The target is the tyrosine recombinase XerC from Streptococcaceae.

Target sequence: MAFLDYVANEYEVKLSNRAKSSFYKNKERDLAIIALLLASGVRLSEAVNLDLKDVNLNMMVIEVTRKGGKRDSVNVAAFAKPYLENYLAIRSHRYHAEKTDTAFFLSLYRGVANRMDASSIEKMVGKYSEDFKIRVTPHKLRHTLATRLYDATKSQVLVSHQLGHASTQVTDLYTHIVNDEQKNALDKL

Starting minibinder sequence: SREYTAALAHILMEAMVVAMDLVEDIEDEGEAERLIEELTRGYRESRSLAETAQRNLRILLKFSRDFPDLYEEAERIWRKLQRVIRAAQ

Predicted structure:
Amino acid sequence: MAFLDYVANEYEVKLSNRAKSSFYKNKERDLAIIALLLASGVRLSEAVNLDLKDVNLNMMVIEVTRKGGKRDSVNVAAFAKPYLENYLAIRSHRYHAEKTDTAFFLSLYRGVANRMDASSIEKMVGKYSEDFKIRVTPHKLRHTLATRLYDATKSQVLVSHQLGHASTQVTDLYTHIVNDEQKNALDKL
Amino acid sequence: SREYTAALAHILMEAMVVAMDLVEDIEDEGEAERLIEELTRGYRESRSLAETAQRNLRILLKFSRDFPDLYEEAERIWRKLQRVIRAAQ
């Protein structure tokens, strides 16, 4: 939340006029990306692969493609809604979107809309965090959601579900670790 | 104390997130399998939750050396773990 507020309200204060112009070109999109990552915990690759049809702002649910091609519904925290709406309001005009431009997040290159790529988002987040309290990366935004969700629920299982199943031995291992600690605590009663 | 155990559980949740991301990012399936095997062995050989966390994070640091963002997260969690252990002494 602090990083999102910083980019929204503080980052521009010390920019030159030329840098401000560049910032304003993509402000709504960049805030929407940061808000989505903080509100859903999806992987960067999953965010760039979102299409318009995959995002339901009335229900605050997105459909993502996980590793292996499986489709999954992901709940998105309500605080992201105004950021996503602000981007959608300017998406087609600002990025010159045609009917065939199905990607949710767009970039503009030589007047043509393109699906935004993962490396551009990494660079964007890094740029905004240069003078912030701490260095921020897309993985750190995903881990921030994990921490907040764990603090609210105390449920590793809910965190694992929100972030996407590893469908794997990793999730099972950490579940065993937690269960053994619980059993050990009960045995000491 | 219950505060100490809760802090270790939180650290292990953070370690789990790094492990999940590493397994998906490692292209060589054999290396991903070795990561899981080493994490499992480290848990089985540990006598405490703190030892499990220390062994897990050392393994995560080892396997994330080519993944700068994940290595940075594993390193942050490792430093947090050291502070938690010292505070409990």
């Amino acid at each position: 939340m602090a990083f999102l507020d910083y980019v929204a309200n503080e980052y521009e204060v010390k920019l030159s006029n030329r840098a401000k112009s560049s910032f304003y070109k993509n402000k709504e999109r960049d805030l929407a990306i940061i808000a989505l990552l903080l509100a859903s915990g999806v992987r960067l690759s999953e965010a760039v692969n979102l299409d318009l049809k995959d995002v339901n702002l009335n229900m605050m649910v997105i459909e993502v493609t996980r590793k292996g091609g499986k489709r999954d519904s992901v709940n998105v925290a309500a605080f992201a809604k105004p950021y996503l709406e602000n981007y959608l309001a300017i998406r087609s005009h600002r990025y010159h979107a045609e009917k065939t431009d199905t990607a949710f997040f767009l970039s503009l290159y030589r007047g043509v809309a393109n699906r935004m790529d993962a490396s551009s988002i990494e660079k964007m987040v890094g740029k905004y965090s240069e003078d912030f309290k701490i260095r921020v990366t897309p993985h750190k935004l995903r881990h921030t959601l994990a921490t907040r969700l764990y603090d609210a629920t105390k449920s590793q299982v809910l965190v694992s579900h929100q972030l996407g199943h590893a469908s794997t031995q990793v999730t099972d291992l950490y579940t065993h670790i937690v269960n053994d600690e619980q059993k050990n605590a009960l045995d000491k009663l | 104390s219950r505060e100490y155990t809760a802090a270790l559980a939180h650290i292990l949740m953070e370690a789990m997130v790094v492990a999940m991301d590493l397994v998906e990012d490692i292209e060589d399936e054999g290396e991903a399998e070795r990561l899981i095997e080493e994490l499992t062995r480290g848990y089985r050989e540990s006598r405490s939750l703190a030892e499990t966390a220390q062994r897990n994070l050392r393994i995560l640091l080892k396997f994330s050396r080519d993944f700068p963002d994940l290595y940075e997260e594993a390193e942050r969690i490792w430093r947090k773990l050291q502070r938690v252990i010292r505070a409990a002494q």

Every structure and effect on binding described here is a computational prediction, not a measurement.

How would you describe the impact of mutating the binder's threonine 5 to isoleucine and arginine 65 to glutamate?

Result: Positive, by prediction, and this variant becomes the parent for further mutations. Ile5 in helix 1 rests against target Glu181, as threonine did, while loop position 65 has no steady contact either way. The contacts do not explain the gain.

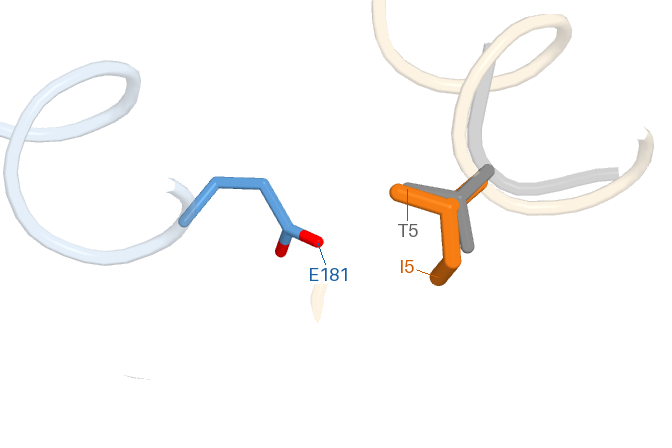
Threonine 5 to isoleucine beside target Glu181, with the old side chain gray, the new one orange and the target blue. Dashes in these pictures mark polar contacts in a single prediction; the text follows the consensus of the predictions, so the two can differ.

Does the binder bind better with isoleucine 36 to leucine, leucine 49 to tryptophan and aspartate 69 to glutamate?

Result: No, it is predicted to bind far worse. Leu36 keeps the same partners, and Trp49 adds a hydrogen bond to the backbone of target Ile177. In helix 4, Glu69 loses aspartate's salt bridge to target Arg135 and approaches target Glu122, so charge repulsion may contribute.

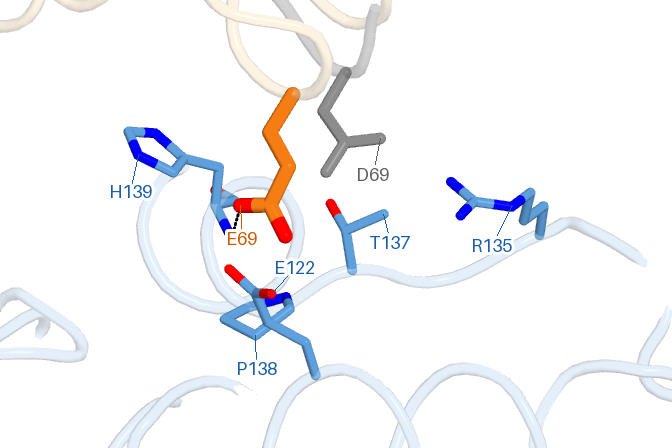
Aspartate 69 to glutamate near target Glu122, Arg135 and His139.

Is a variant with alanine 15 to methionine, valine 17 to isoleucine and leucine 49 to methionine worse at binding than the parent?

Result: Yes, far worse in the prediction. Both methionines add packing, but Ile17 trades target His143 for Ala146, and binder Met13, Val18 and Ala19 lose contacts. The extra bulk may unseat helix 1.

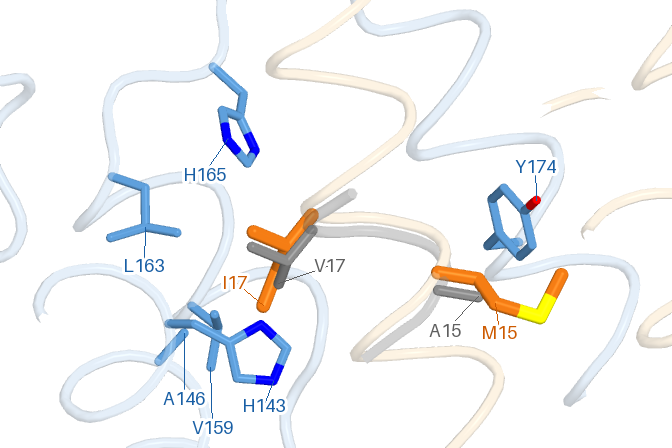
Valine 17 to isoleucine and alanine 15 to methionine near target His143, Ala146 and Tyr174.

Are methionine 16 to isoleucine and valine 18 to phenylalanine likely to strengthen binding?

Result: No, they are expected to weaken it greatly. Ile16 abandons target Gln156 and Ser160 for Leu173 and Ile177, while Phe18 stays on target His143. A branched residue may lack methionine's reach, though the larger ring could also be responsible.

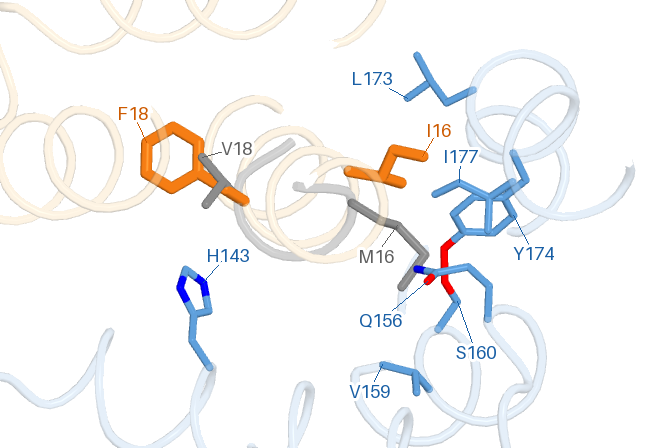
Methionine 16 to isoleucine and valine 18 to phenylalanine near target His143, Gln156 and Tyr174.

What impact do valine 23 to isoleucine and leucine 39 to glutamine have on binding?

Result: Negative, as modelled. Ile23 still meets target Val170, and Gln39 in helix 2 hydrogen-bonds to target Tyr174, which leucine only grazed. However, binder Met16, Asp21 and Glu24 each lose packing, which may outweigh the new bond.

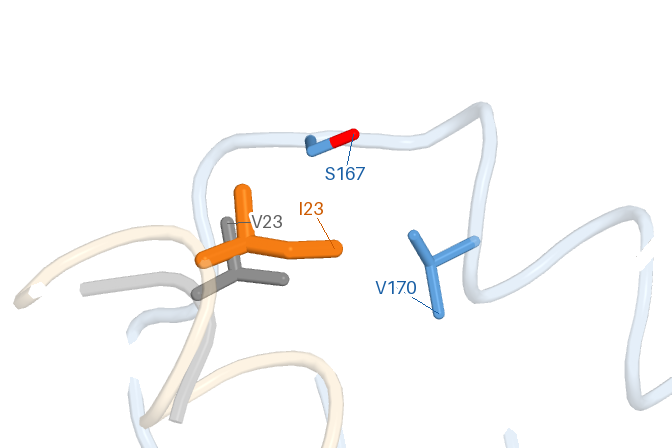
Valine 23 to isoleucine near target Ser167 and Val170.

Does binding improve with methionine 16 to glutamine and aspartate 21 to glutamate?

Result: No, predicted binding is worse. Gln16 hydrogen-bonds to target Gln156 and Ser160. Glu21 keeps the salt bridge to target Arg142 but loses the one to Arg43, suggesting that this basic patch cares about side-chain length as well as charge.

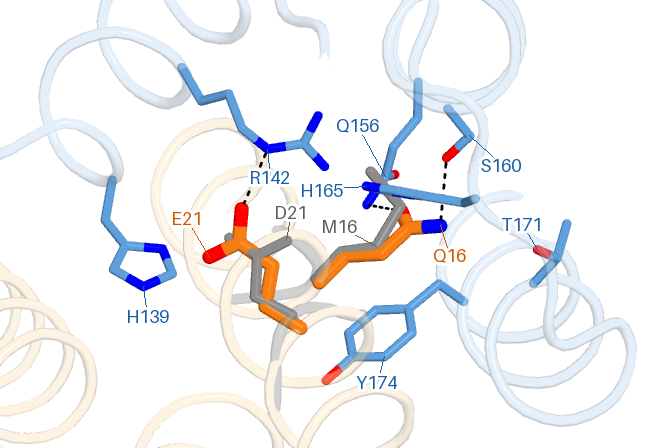
Methionine 16 to glutamine and aspartate 21 to glutamate near target Arg142, Gln156 and Ser160.

Is the variant with valine 17 to asparagine and asparagine 56 to tryptophan worse than the parent?

Result: Yes, it is computed to be much worse. Polar Asn17 gives up valine's packing against target His143 and Leu163, bonding to Gln156 instead. In helix 3, Trp56 loses the hydrogen bond to target Tyr174. Either loss could be costly.

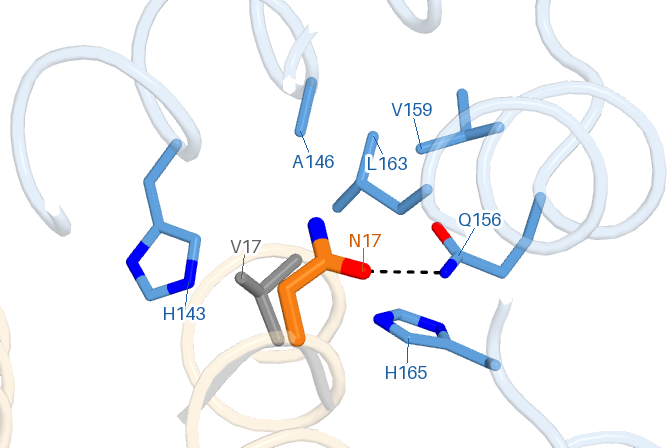
Valine 17 to asparagine near target His143, Gln156 and Leu163.

Are methionine 16 to valine and glutamate 72 to histidine likely to tighten binding?

Result: No, they are predicted to weaken it. Val16 keeps only target Gln156, and His72 replaces a salt bridge to target Arg135 with a hydrogen bond. The binder also shifts on the target, perhaps because valine fills less space.

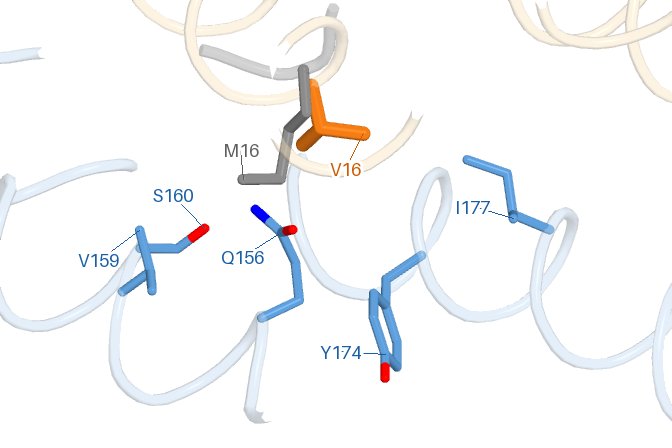
Methionine 16 to valine near target Gln156, Ser160 and Tyr174.

How would you describe the impact of methionine 20 to leucine?

Result: Negative, according to the prediction. Met20 in helix 1 lightly brushes several target residues, whereas leucine settles against His165, Ser167 and Val170. Binder Met16, Asp21 and Val23 lose contacts, so flexible methionine may accommodate its neighbours better.

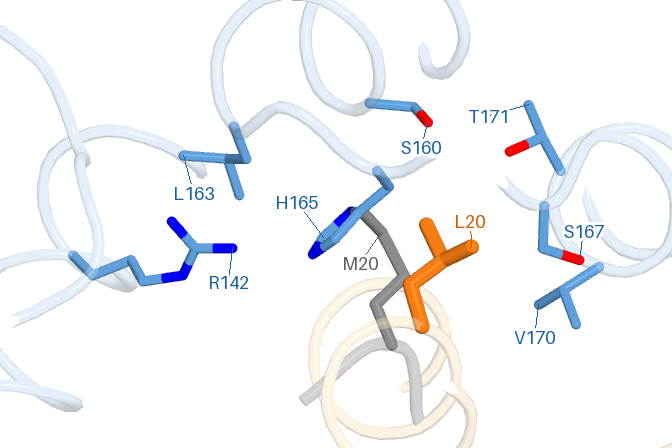
Methionine 20 to leucine near target His165, Ser167 and Val170.

Does the binder bind better with histidine 10 to arginine?

Result: No, predicted binding is about the same, and the parent stays. Arg10 in helix 1 still lies against target Tyr150 and turns a hydrogen bond with Asp151 into a salt bridge. Lost packing elsewhere, at target His143, may offset this.

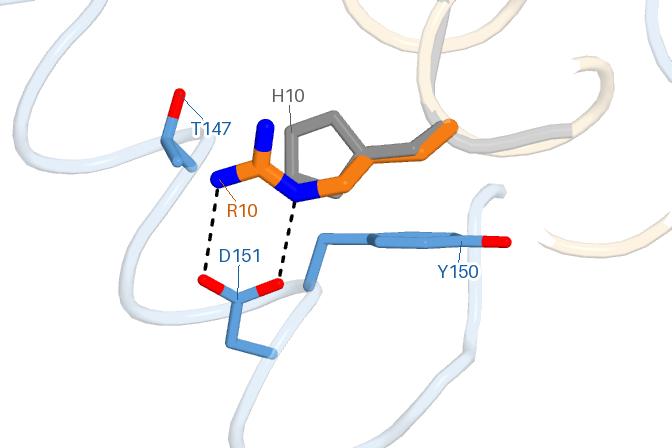
Histidine 10 to arginine near target Tyr150 and Asp151.

Is a variant with glutamate 14 to aspartate and glutamate 73 to arginine worse than the parent?

Result: Yes, it is predicted to be far worse. In the parent, Glu14 grazes target His143 and Thr147, and binder Glu73 leans on that same histidine. The variant cannot be placed reliably, so its contacts are unknown. Repulsion between arginine and target Lys140 is only a guess.

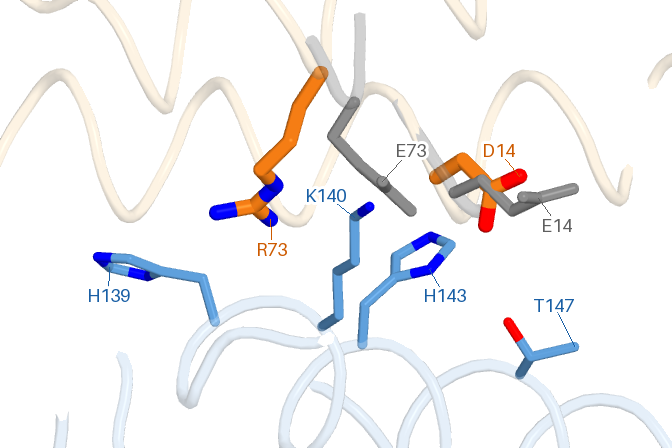
Glutamate 73 to arginine and glutamate 14 to aspartate, with target Lys140, His143 and Thr147.

Is methionine 13 to tryptophan likely to strengthen binding?

Result: No, it is expected to weaken it sharply. Trp13 retains target Ala146 and Tyr150 and adds Thr147, Val159 and a hydrogen bond to Gln156. Yet binder Met16, Val17 and Ala19 lose contacts, as though the ring props helix 1 away. More contacts at one position need not mean a better overall fit.

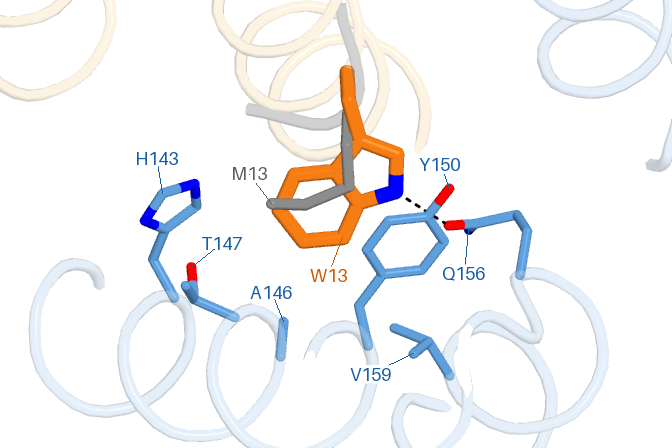
Methionine 13 to tryptophan near target Ala146, Tyr150 and Gln156.

What impact does asparagine 56 to histidine have on binding?

Result: Positive, as modelled, and this variant becomes the parent. His56 preserves both the hydrogen bond and the packing with target Tyr174, which binder Leu12 now also meets. A compact polar ring may fit the tyrosine better, though a few other contacts are lost.

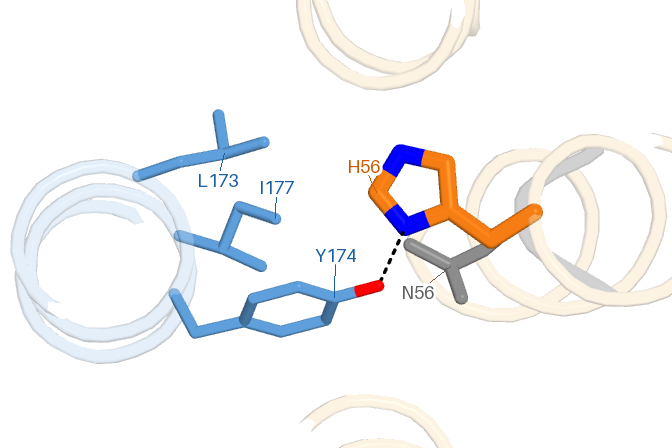
Asparagine 56 to histidine near target Leu173, Tyr174 and Ile177.

Does binding improve with histidine 10 to arginine, isoleucine 11 to valine and methionine 20 to leucine?

Result: No, computed binding is worse. Arg10 pairs with target Asp151, Val11 has no lasting contact, and Leu20 adds target Ser167. Helix 4 loses salt bridges to target Arg135 and Lys140. Leu20 is the main suspect, given its earlier effect alone.

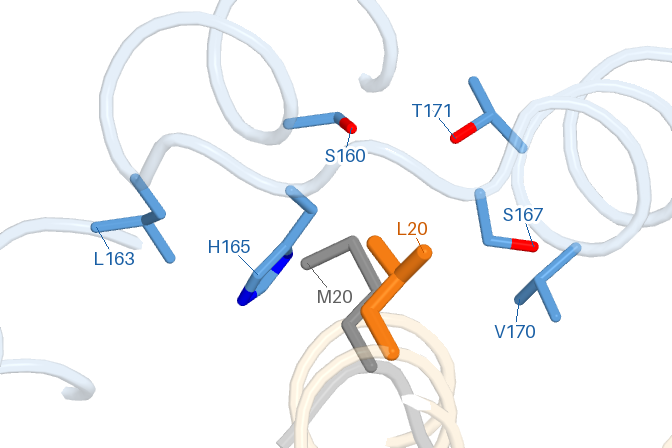
Methionine 20 to leucine among target His165, Ser167 and Val170.

Is the variant with alanine 9 to leucine, histidine 10 to arginine and threonine 40 to arginine worse than the parent?

Result: No, it is predicted to be better and becomes the parent. Leu9 reaches target Glu181, Arg10 forms its salt bridge to target Asp151, and Arg40 in helix 2 lies against target Leu173, which threonine only brushed. Since Arg10 alone was neutral earlier, the added packing may matter, but no variant isolates it.

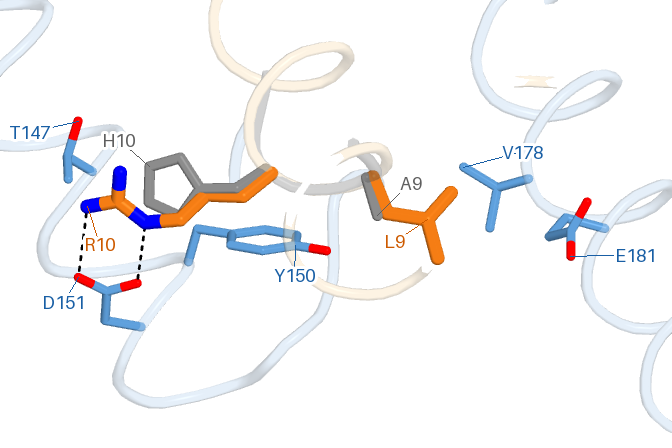
Histidine 10 to arginine and alanine 9 to leucine near target Tyr150, Asp151 and Glu181.

Are leucine 9 to alanine and aspartate 69 to glutamate likely to strengthen binding?

Result: No, they are predicted to weaken it. Ala9 no longer reaches target Glu181, and Glu69 again approaches target Glu122, although it gains a hydrogen bond to His139. Lost packing and repulsion may both contribute.

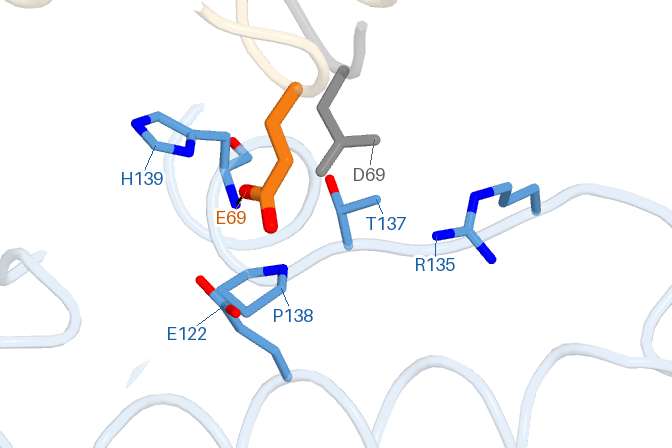
Aspartate 69 to glutamate beside target Glu122, Thr137 and His139.

The best design overall carries Ile5, Leu9, Arg10, Arg40, His56 and Glu65. It has a confidently modelled interface and is predicted to bind far better than the starting design.

Final sequence: SREYIAALLRILMEAMVVAMDLVEDIEDEGEAERLIEELRRGYRESRSLAETAQRHLRILLKFSEDFPDLYEEAERIWRKLQRVIRAAQ

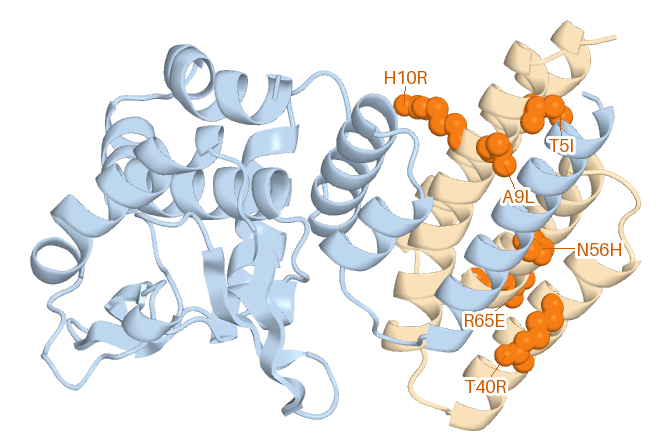
The final complex, with the target pale blue, the binder pale orange and the mutated side chains as orange spheres.

The predictions favor a binder whose helix 1 carries most of the interface. Its core uses flexible methionines at 13, 16 and 20 and a small hydrophobic valine at 17. Further along, Asp21, Glu24 and Asp25 pair with target Arg43, and the short Asp21 also bridges to target Arg142. Binder position 10 accepts histidine or arginine opposite target Asp151.

Around this core, they favor histidine at binder position 56, hydrogen-bonded to target Tyr174. Ile5 and Leu9 against target Glu181, and Arg40 against target Leu173, are supported only in combination with other mutations. The clearest things to avoid in the binder are tryptophan at 13 and leucine at 20. Combined mutations also caution against branched residues at 16, a larger or polar residue at 17, and longer acids at 21 and 69.